# Designing a minibinder against a SpoIIAA-like protein

The target is a SpoIIAA-like protein from Desulfocapsaceae.

Target sequence: MGILFNSFKEQNYFLSKWSGKITDREMLDEYARFFSSEDWVPGMNELSDVAEVDMTDISPTGVLDLKVYTEKTYSEHNVDKMKTAIYCSDALPYGIATVYQSLAEDSPEDVRVFLDFDEAKEWLL

Starting binder sequence: MKLRYVYAVVTPDNDVFTGTFEADEDEDPLEAALKLIREDPKFPSSSVKDLSDLFWMVVRLRR

Co-folded model of the target and the binder:
Amino acid sequence: MGILFNSFKEQNYFLSKWSGKITDREMLDEYARFFSSEDWVPGMNELSDVAEVDMTDISPTGVLDLKVYTEKTYSEHNVDKMKTAIYCSDALPYGIATVYQSLAEDSPEDVRVFLDFDEAKEWLL
Amino acid sequence: MKLRYVYAVVTPDNDVFTGTFEADEDEDPLEAALKLIREDPKFPSSSVKDLSDLFWMVVRLRR
């Protein structure tokens, strides 16, 4: 499965909707493809919907690699602050999301984890 | 030298436990996290007796 990206440039955010059983490689490849595309504008906030994904194959290395990649991407494009809202509905994605949030401390990425989609979007905008 | 880590543990009953800790660079961070979990009064140690049933994630923090 994979990650579907939808860009909402007038609202300065993109939605990443994760689905199916995802691996570290698929996760990293999908984000790399999006950040290399014309659909991404530096400084956009992210709404990450992980309510319907199976993350049992995601490893500690994968989560760290994603944070390293996003940090490098943001630095290369002079993004000094942006928000990432992670919407979860289950314990495993929630636990992984909190690991990512801890990795993002003191970085340009302000990460928050939500159990309600509307609350996530409201914070983001 | 002390390194910082974050952990997440998910039980078969869909409980999640997270936290941060420090460990020496020559310590096994998974074993250190296990010790913290076993000492956590909220952890259902009486109902989760096989640690292989848990989902674990332990990641070194860069700062």
């Amino acid at each position: 499965m994979g990650i579907l990206f939808n860009s909402f440039k007038e609202q300065n955010y993109f939605l990443s909707k994760w689905s199916g059983k995802i691996t570290d490689r698929e996760m990293l490849d999908e984000y790399a493809r999006f950040f290399s595309s014309e659909d991404w504008v530096p400084g956009m906030n992210e709404l990450s919907d992980v309510a319907e994904v199976d993350m049992t194959d995601i490893s500690p290395t994968g989560v760290l690699d994603l944070k390293v990649y996003t940090e490098k991407t943001y630095s290369e494009h002079n993004v000094d602050k942006m928000k990432t809202a992670i919407y979860c509905s289950d314990a495993l994605p929630y636990g992984i999301a909190t690991v990512y949030q801890s990795l993002a401390e003191d970085s340009p990425e302000d990460v928050r984890v939500f159990l309600d989609f509307d609350e996530a979007k409201e914070w983001l905008l | 030298m002390k390194l910082r880590y974050v952990y997440a543990v998910v039980t078969p009953d869909n409980d999640v436990f997270t936290g941060t800790f420090e460990a020496d660079e020559d310590e096994d961070p998974l074993e250190a996290a296990l010790k913290l979990i076993r000492e956590d009064p909220k952890f259902p140690s009486s109902s989760v007796k096989d640690l292989s049933d848990l989902f674990w994630m332990v990641v070194r923090l860069r700062r």

Every structure and binding outcome here is a computational prediction, and none comes from an assay.

## The central strands

The binder's F55, on its third strand, rests against the target's L92 and I96. How would you describe the impact of F55W on binding?

Result: Positive, by prediction. Tryptophan keeps both partners, and its larger ring probably covers this hydrophobic patch more fully. F55W enters the working design.

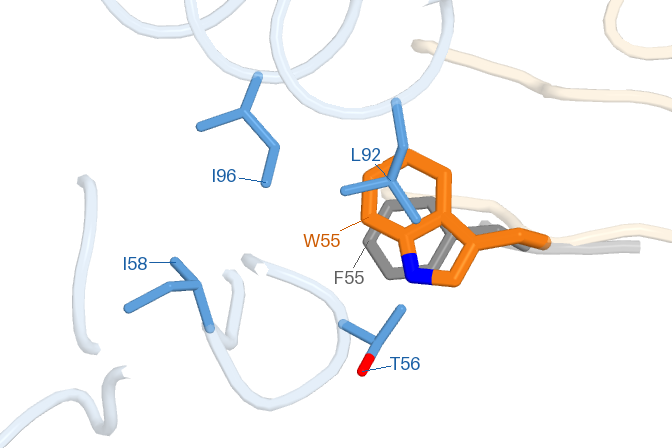
F55W near the target's T56, I58, L92 and I96, with the old side chain in gray, the new one in orange and target residues in blue. In every panel, a dashed line is a polar contact in that particular model; only those that persist from model to model count as bonds in the text.

On the same strand, V59 touches the target's P60, V99 and L103. Claim: the V59I variant binds better than the working design. Agree or disagree?

Result: Disagree; it is predicted to be about equal. Isoleucine also reaches the target's V63, but the binder's M57 loses touch with target I96, so the changes may cancel. Valine stays.

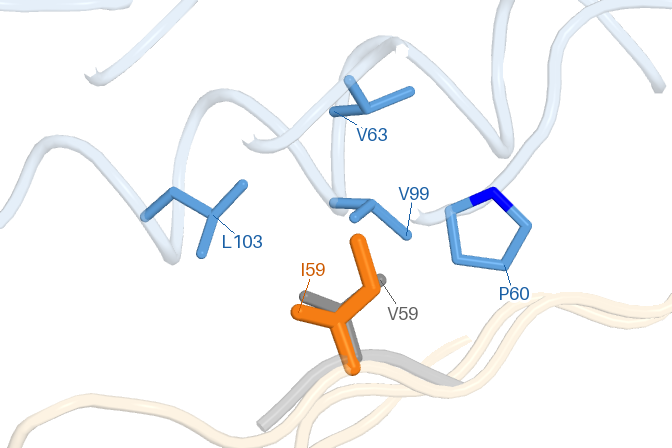
V59I with the target's P60, V63, V99 and L103.

The binder's V10 meets the target's A91 and L92, its T18 lies against T98, and its V58 grazes P60. Can I order V10I, T18H and V58F together without worrying about losing binding?

Result: No, predicted binding drops sharply. The new residues keep the same partners, but contacts shift elsewhere. Despite a few packing gains, the binder loses R4's salt bridge to target E105, N14's hydrogen bond to target D90 and V6's contact with target V99. The added bulk may unseat the sheet, though no one mutation can be blamed.

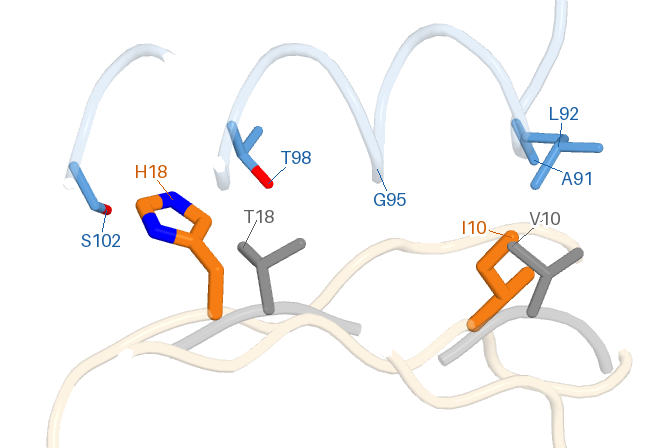
V10I and T18H beside the target's A91, L92, G95, T98 and S102.

## The first strand and the loops

Besides R4 pairing with the target's E105, the binder's first strand places A8 against target G95. Will R4Q and A8H, combined with V59I at the target's P60, V99 and L103, let the binder engage more strongly?

Result: No, far less strongly in the prediction, which finds no reliable bound arrangement. V59I was harmless alone, so suspicion falls on removing the arginine's charge, crowding G95 with histidine, or both.

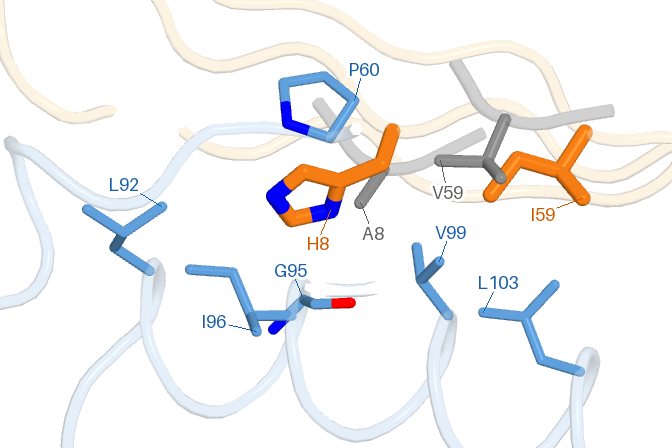
V59I and A8H among the target's P60, L92, G95, I96, V99 and L103.

The next variant changes only the binder's A8, opposite the target's G95. What does A8W do to affinity?

Result: It lowers predicted affinity greatly, and the binder has no convincing placement. Glycine has no side chain, which lets the sheet lie close to the target's helix. Alanine fits that narrow gap, whereas a ring probably forces the surfaces apart.

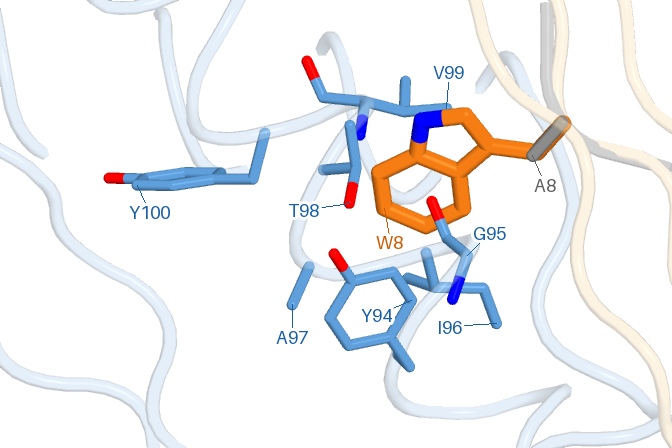
A8W laid onto the earlier design's pose, near the target's Y94, G95, I96 and V99.

The binder's S46 sits in a loop and makes no lasting contact with the target. Does S46G weaken or strengthen binding?

Result: Neither; predicted binding is steady. Glycine also stays clear of the target, and any extra flexibility seems to matter little. The mutation is not kept.

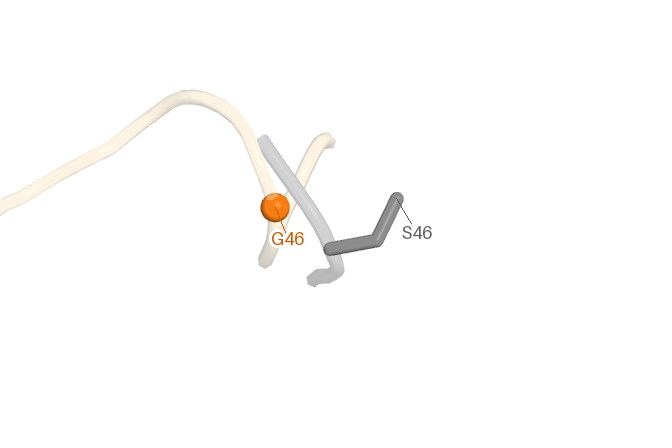
S46G, with no target residue close enough to draw.

The binder's V10 covers the target's A91 and L92, its V59 meets P60, V99 and L103, and its R63 brushes D106. What impact do V10W, V59A and R63V have together?

Result: Strongly negative, most likely, as no dependable complex is predicted. Tryptophan may be too big for its site while alanine leaves a hydrophobic hollow, but their effects cannot be separated from each other or from R63V.

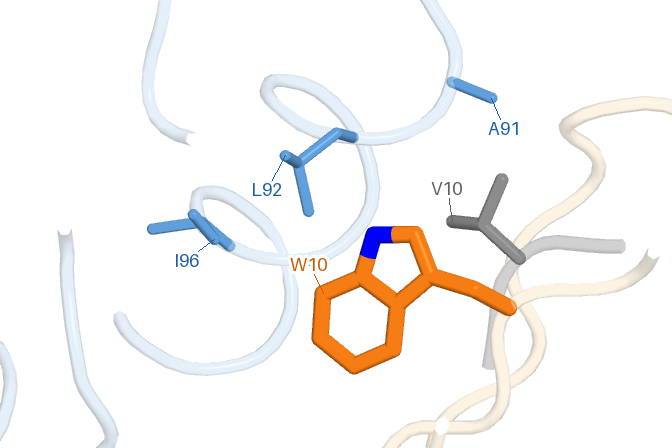
V10W against the target's A91, L92 and I96.

The binder's V6 nestles against the target's V99 and S102. Is it fair to claim that V6F makes a better binder?

Result: No, predicted binding is much worse, and the binder finds no trustworthy position. Like position 8, this site faces the helix closely and probably has no room for an aromatic ring.

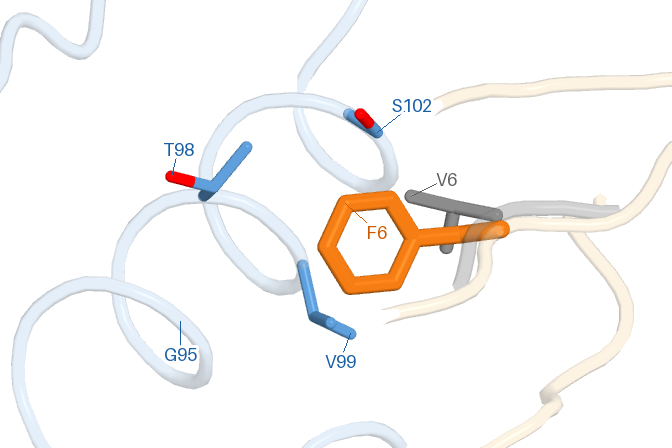
V6F laid onto the earlier design's pose, beside the target's G95, T98, V99 and S102.

## Across the face of the sheet

Another variant changes V6, by the target's V99 and S102, along with the binder's N14, which hydrogen-bonds to target D90, and L51, a loop residue with no steady target contact. Can I order V6A, N14E and L51P without losing binding?

Result: Yes, binding is expected to hold steady. Alanine retains only the target's V99, glutamate puts a negative charge near the negative D90, and proline stays out of the interface. The N14 hydrogen bond may be dispensable, or another mutation may offset its loss. The working design is unchanged.

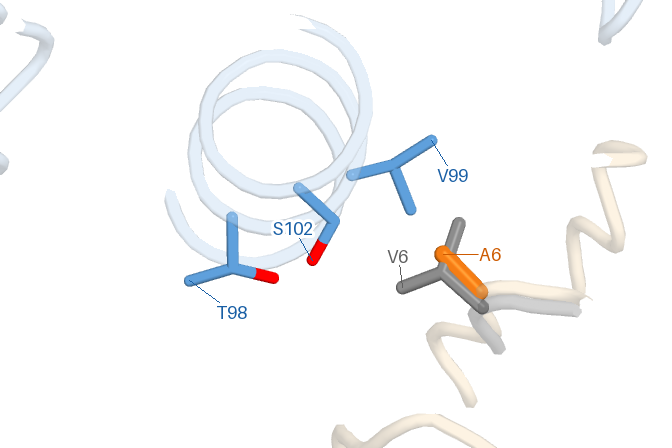
V6A with the target's T98, V99 and S102.

The binder's N14 bonds to the target's D90, its loop residue F43 has no regular target partner, and its W55 lies on L92 and I96. Will N14K, F43P and W55F make it engage more strongly?

Result: No, less strongly, according to the prediction. Lysine forms a salt bridge with the target's D90 and touches A91, proline makes no steady contact, and phenylalanine keeps L92 and I96. Undoing the helpful F55W plausibly explains the drop, though the other two mutations may contribute.

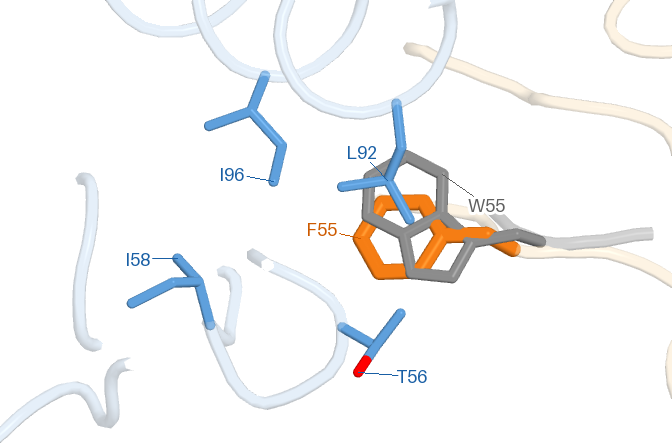
W55F near the target's T56, I58, L92 and I96.

The binder's V6 contacts the target's V99 and S102, its V59 contacts P60, V99 and L103, and its loop residue D13 has no stable partner there. What do V6A, D13G and V59I together do to affinity?

Result: They raise predicted affinity. A6 keeps the target's V99, I59 adds L64 to its partners, and G13 remains out of contact. The binder's W55 also gains a hydrogen bond to the backbone of target T56. A smaller side chain at 6 and a larger one at 59 may seat the sheet better, and glycine may ease the turn. Neither V59I alone nor V6A in its earlier combination helped, so the credit goes to the set. All three join W55 in the working design.

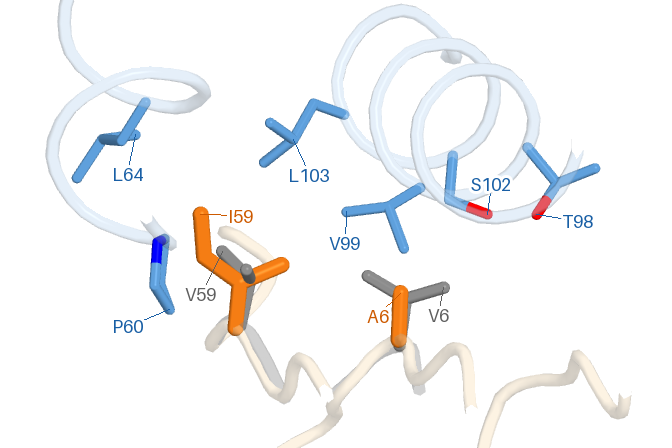
V59I and V6A with the target's P60, L64, T98, V99, S102 and L103.

The binder's W55 now bonds to the target's T56 backbone while covering L92 and I96. Does W55Y weaken or strengthen binding?

Result: It weakens predicted binding. Tyrosine keeps both hydrophobic partners and bonds to the backbone of target I58 instead, while the binder's M57 loses its contact with that residue. Tryptophan has now outdone both phenylalanine and tyrosine, which suggests its broad double ring matters more than simply having a hydrogen bond.

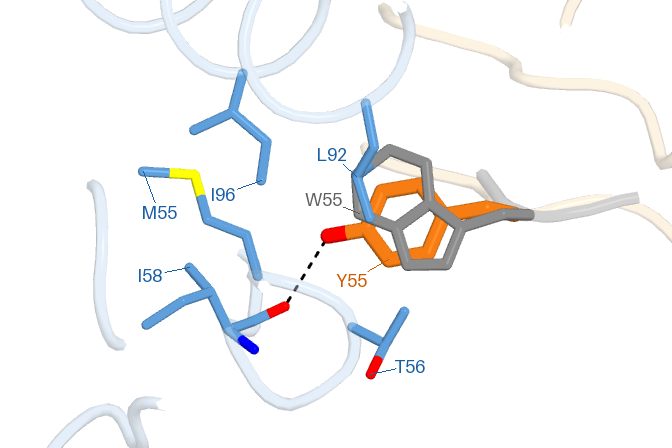
W55Y among the target's M55, T56, I58, L92 and I96.

## The rim and outlying positions

Just past the third strand, the binder's L61 leans on the target's S102 and L103. How would you describe the impact of L61R?

Result: Heavily negative, the prediction says. Arginine gains a hydrogen bond to the target's S102 backbone and a salt bridge to E105, but gives up the packing against L103. Farther off, the binder loses its V10 contact with target L92 and its hydrogen bonds from N14 and W55. Leucine probably anchors this edge in a way that exposed polar contacts cannot.

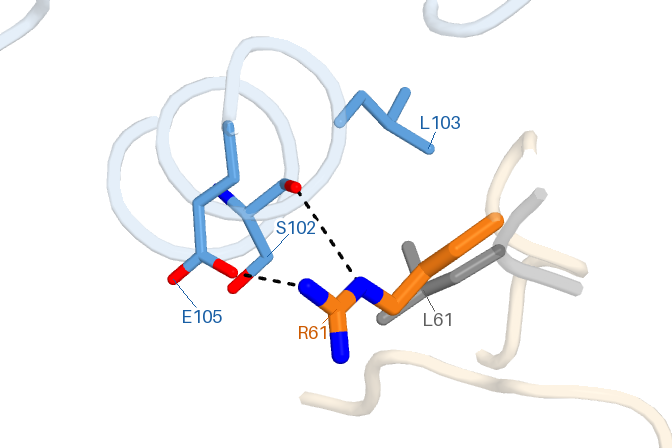
L61R beside the target's S102, L103 and E105.

The binder's D50 lies in a loop without consistent target contact. Claim: D50N binds better than the working design. Agree or disagree?

Result: Disagree; the two are computed to be about equal. Asparagine finds no partner either, so the charge here seems unimportant. D50 stays.

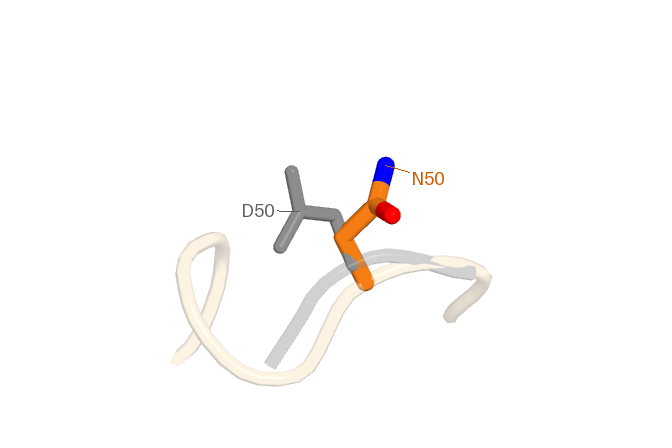
D50N, too far from the target for any of its residues to appear.

K2, at the start of the binder's first strand, has no persistent contact with the target. Can I safely order K2L?

Result: Yes, predicted binding holds steady. Leucine does not settle on the target, so its hydrophobicity apparently adds nothing. K2 is retained.

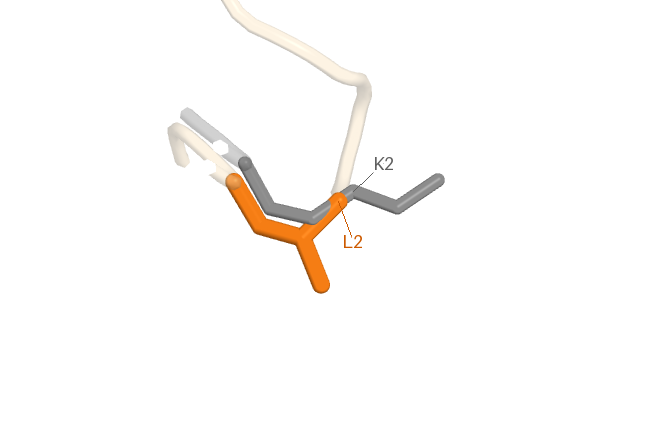
K2L, with no target residue within drawing range.

The binder's Y7 skims the target's V99, its T18 rests on T98, and its R63 lies against D106 and forms a salt bridge with it. Will Y7E, T18S and R63K let it engage more strongly?

Result: No, weaker binding is predicted. Glutamate still only skims the target's V99, serine trades packing for a hydrogen bond to T98, and lysine hardly reaches D106. The hydrogen bonds from the binder's N14 and W55 also disappear. The lost packing and salt bridge may both count, but their shares are unknown.

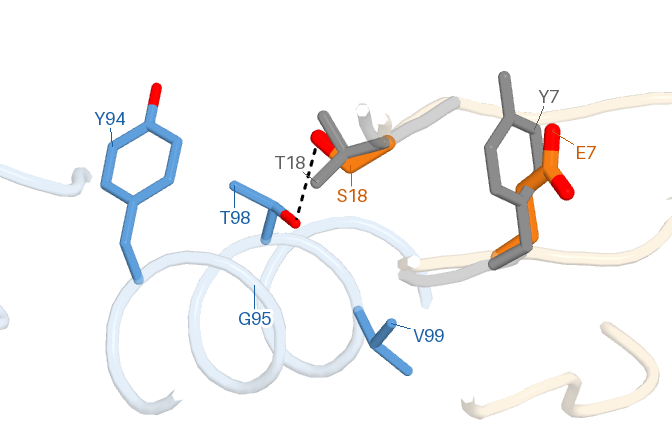
T18S and Y7E near the target's Y94, G95, T98 and V99.

## What this target wants

The best design carries V6A, D13G, F55W and V59I. It is predicted to bind better than the starting binder, with a confidently modelled interface.

Final binder sequence: MKLRYAYAVVTPGNDVFTGTFEADEDEDPLEAALKLIREDPKFPSSSVKDLSDLWWMVIRLRR

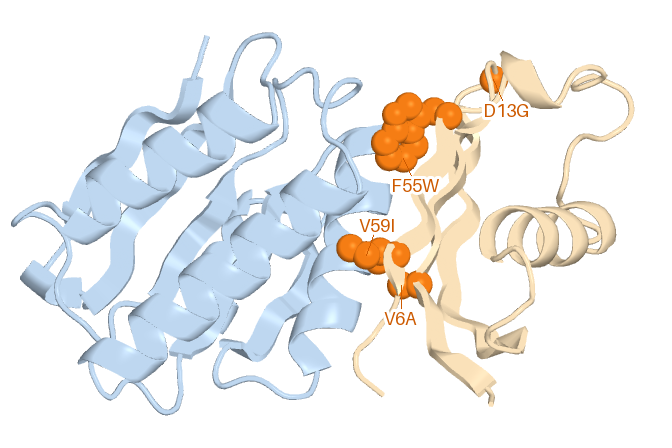
The whole final complex, with the target in pale blue, the binder in pale orange and side chains that differ from the start as orange spheres.

The predictions favor a sheet lying close against the target's helix from A91 to L103. Facing the target's G95 and V99, the binder needs small side chains: alanine at 8, and alanine or valine at 6. Its V10, V16 and T18 cover the target's A91, L92, Y94 and T98.

The third strand and its tail supply the larger hydrophobic residues. Tryptophan is favored at 55, over the target's L92 and I96 and bonded to the T56 backbone. The binder's M57 spans the target's I58, P60, V63, I96 and V99, isoleucine or valine at 59 meets P60, V99 and L103, and leucine at 61 holds L103.

At the rim, the best design pairs its R4 with target E105, N14 with D90 and R63 with D106, although none was tested alone. The predictions argue against rings at binder positions 6 and 8, a smaller ring at 55, and trading L61's packing for a salt bridge. The substitutions tried at 2, 46 and 50, away from the target, make little predicted difference.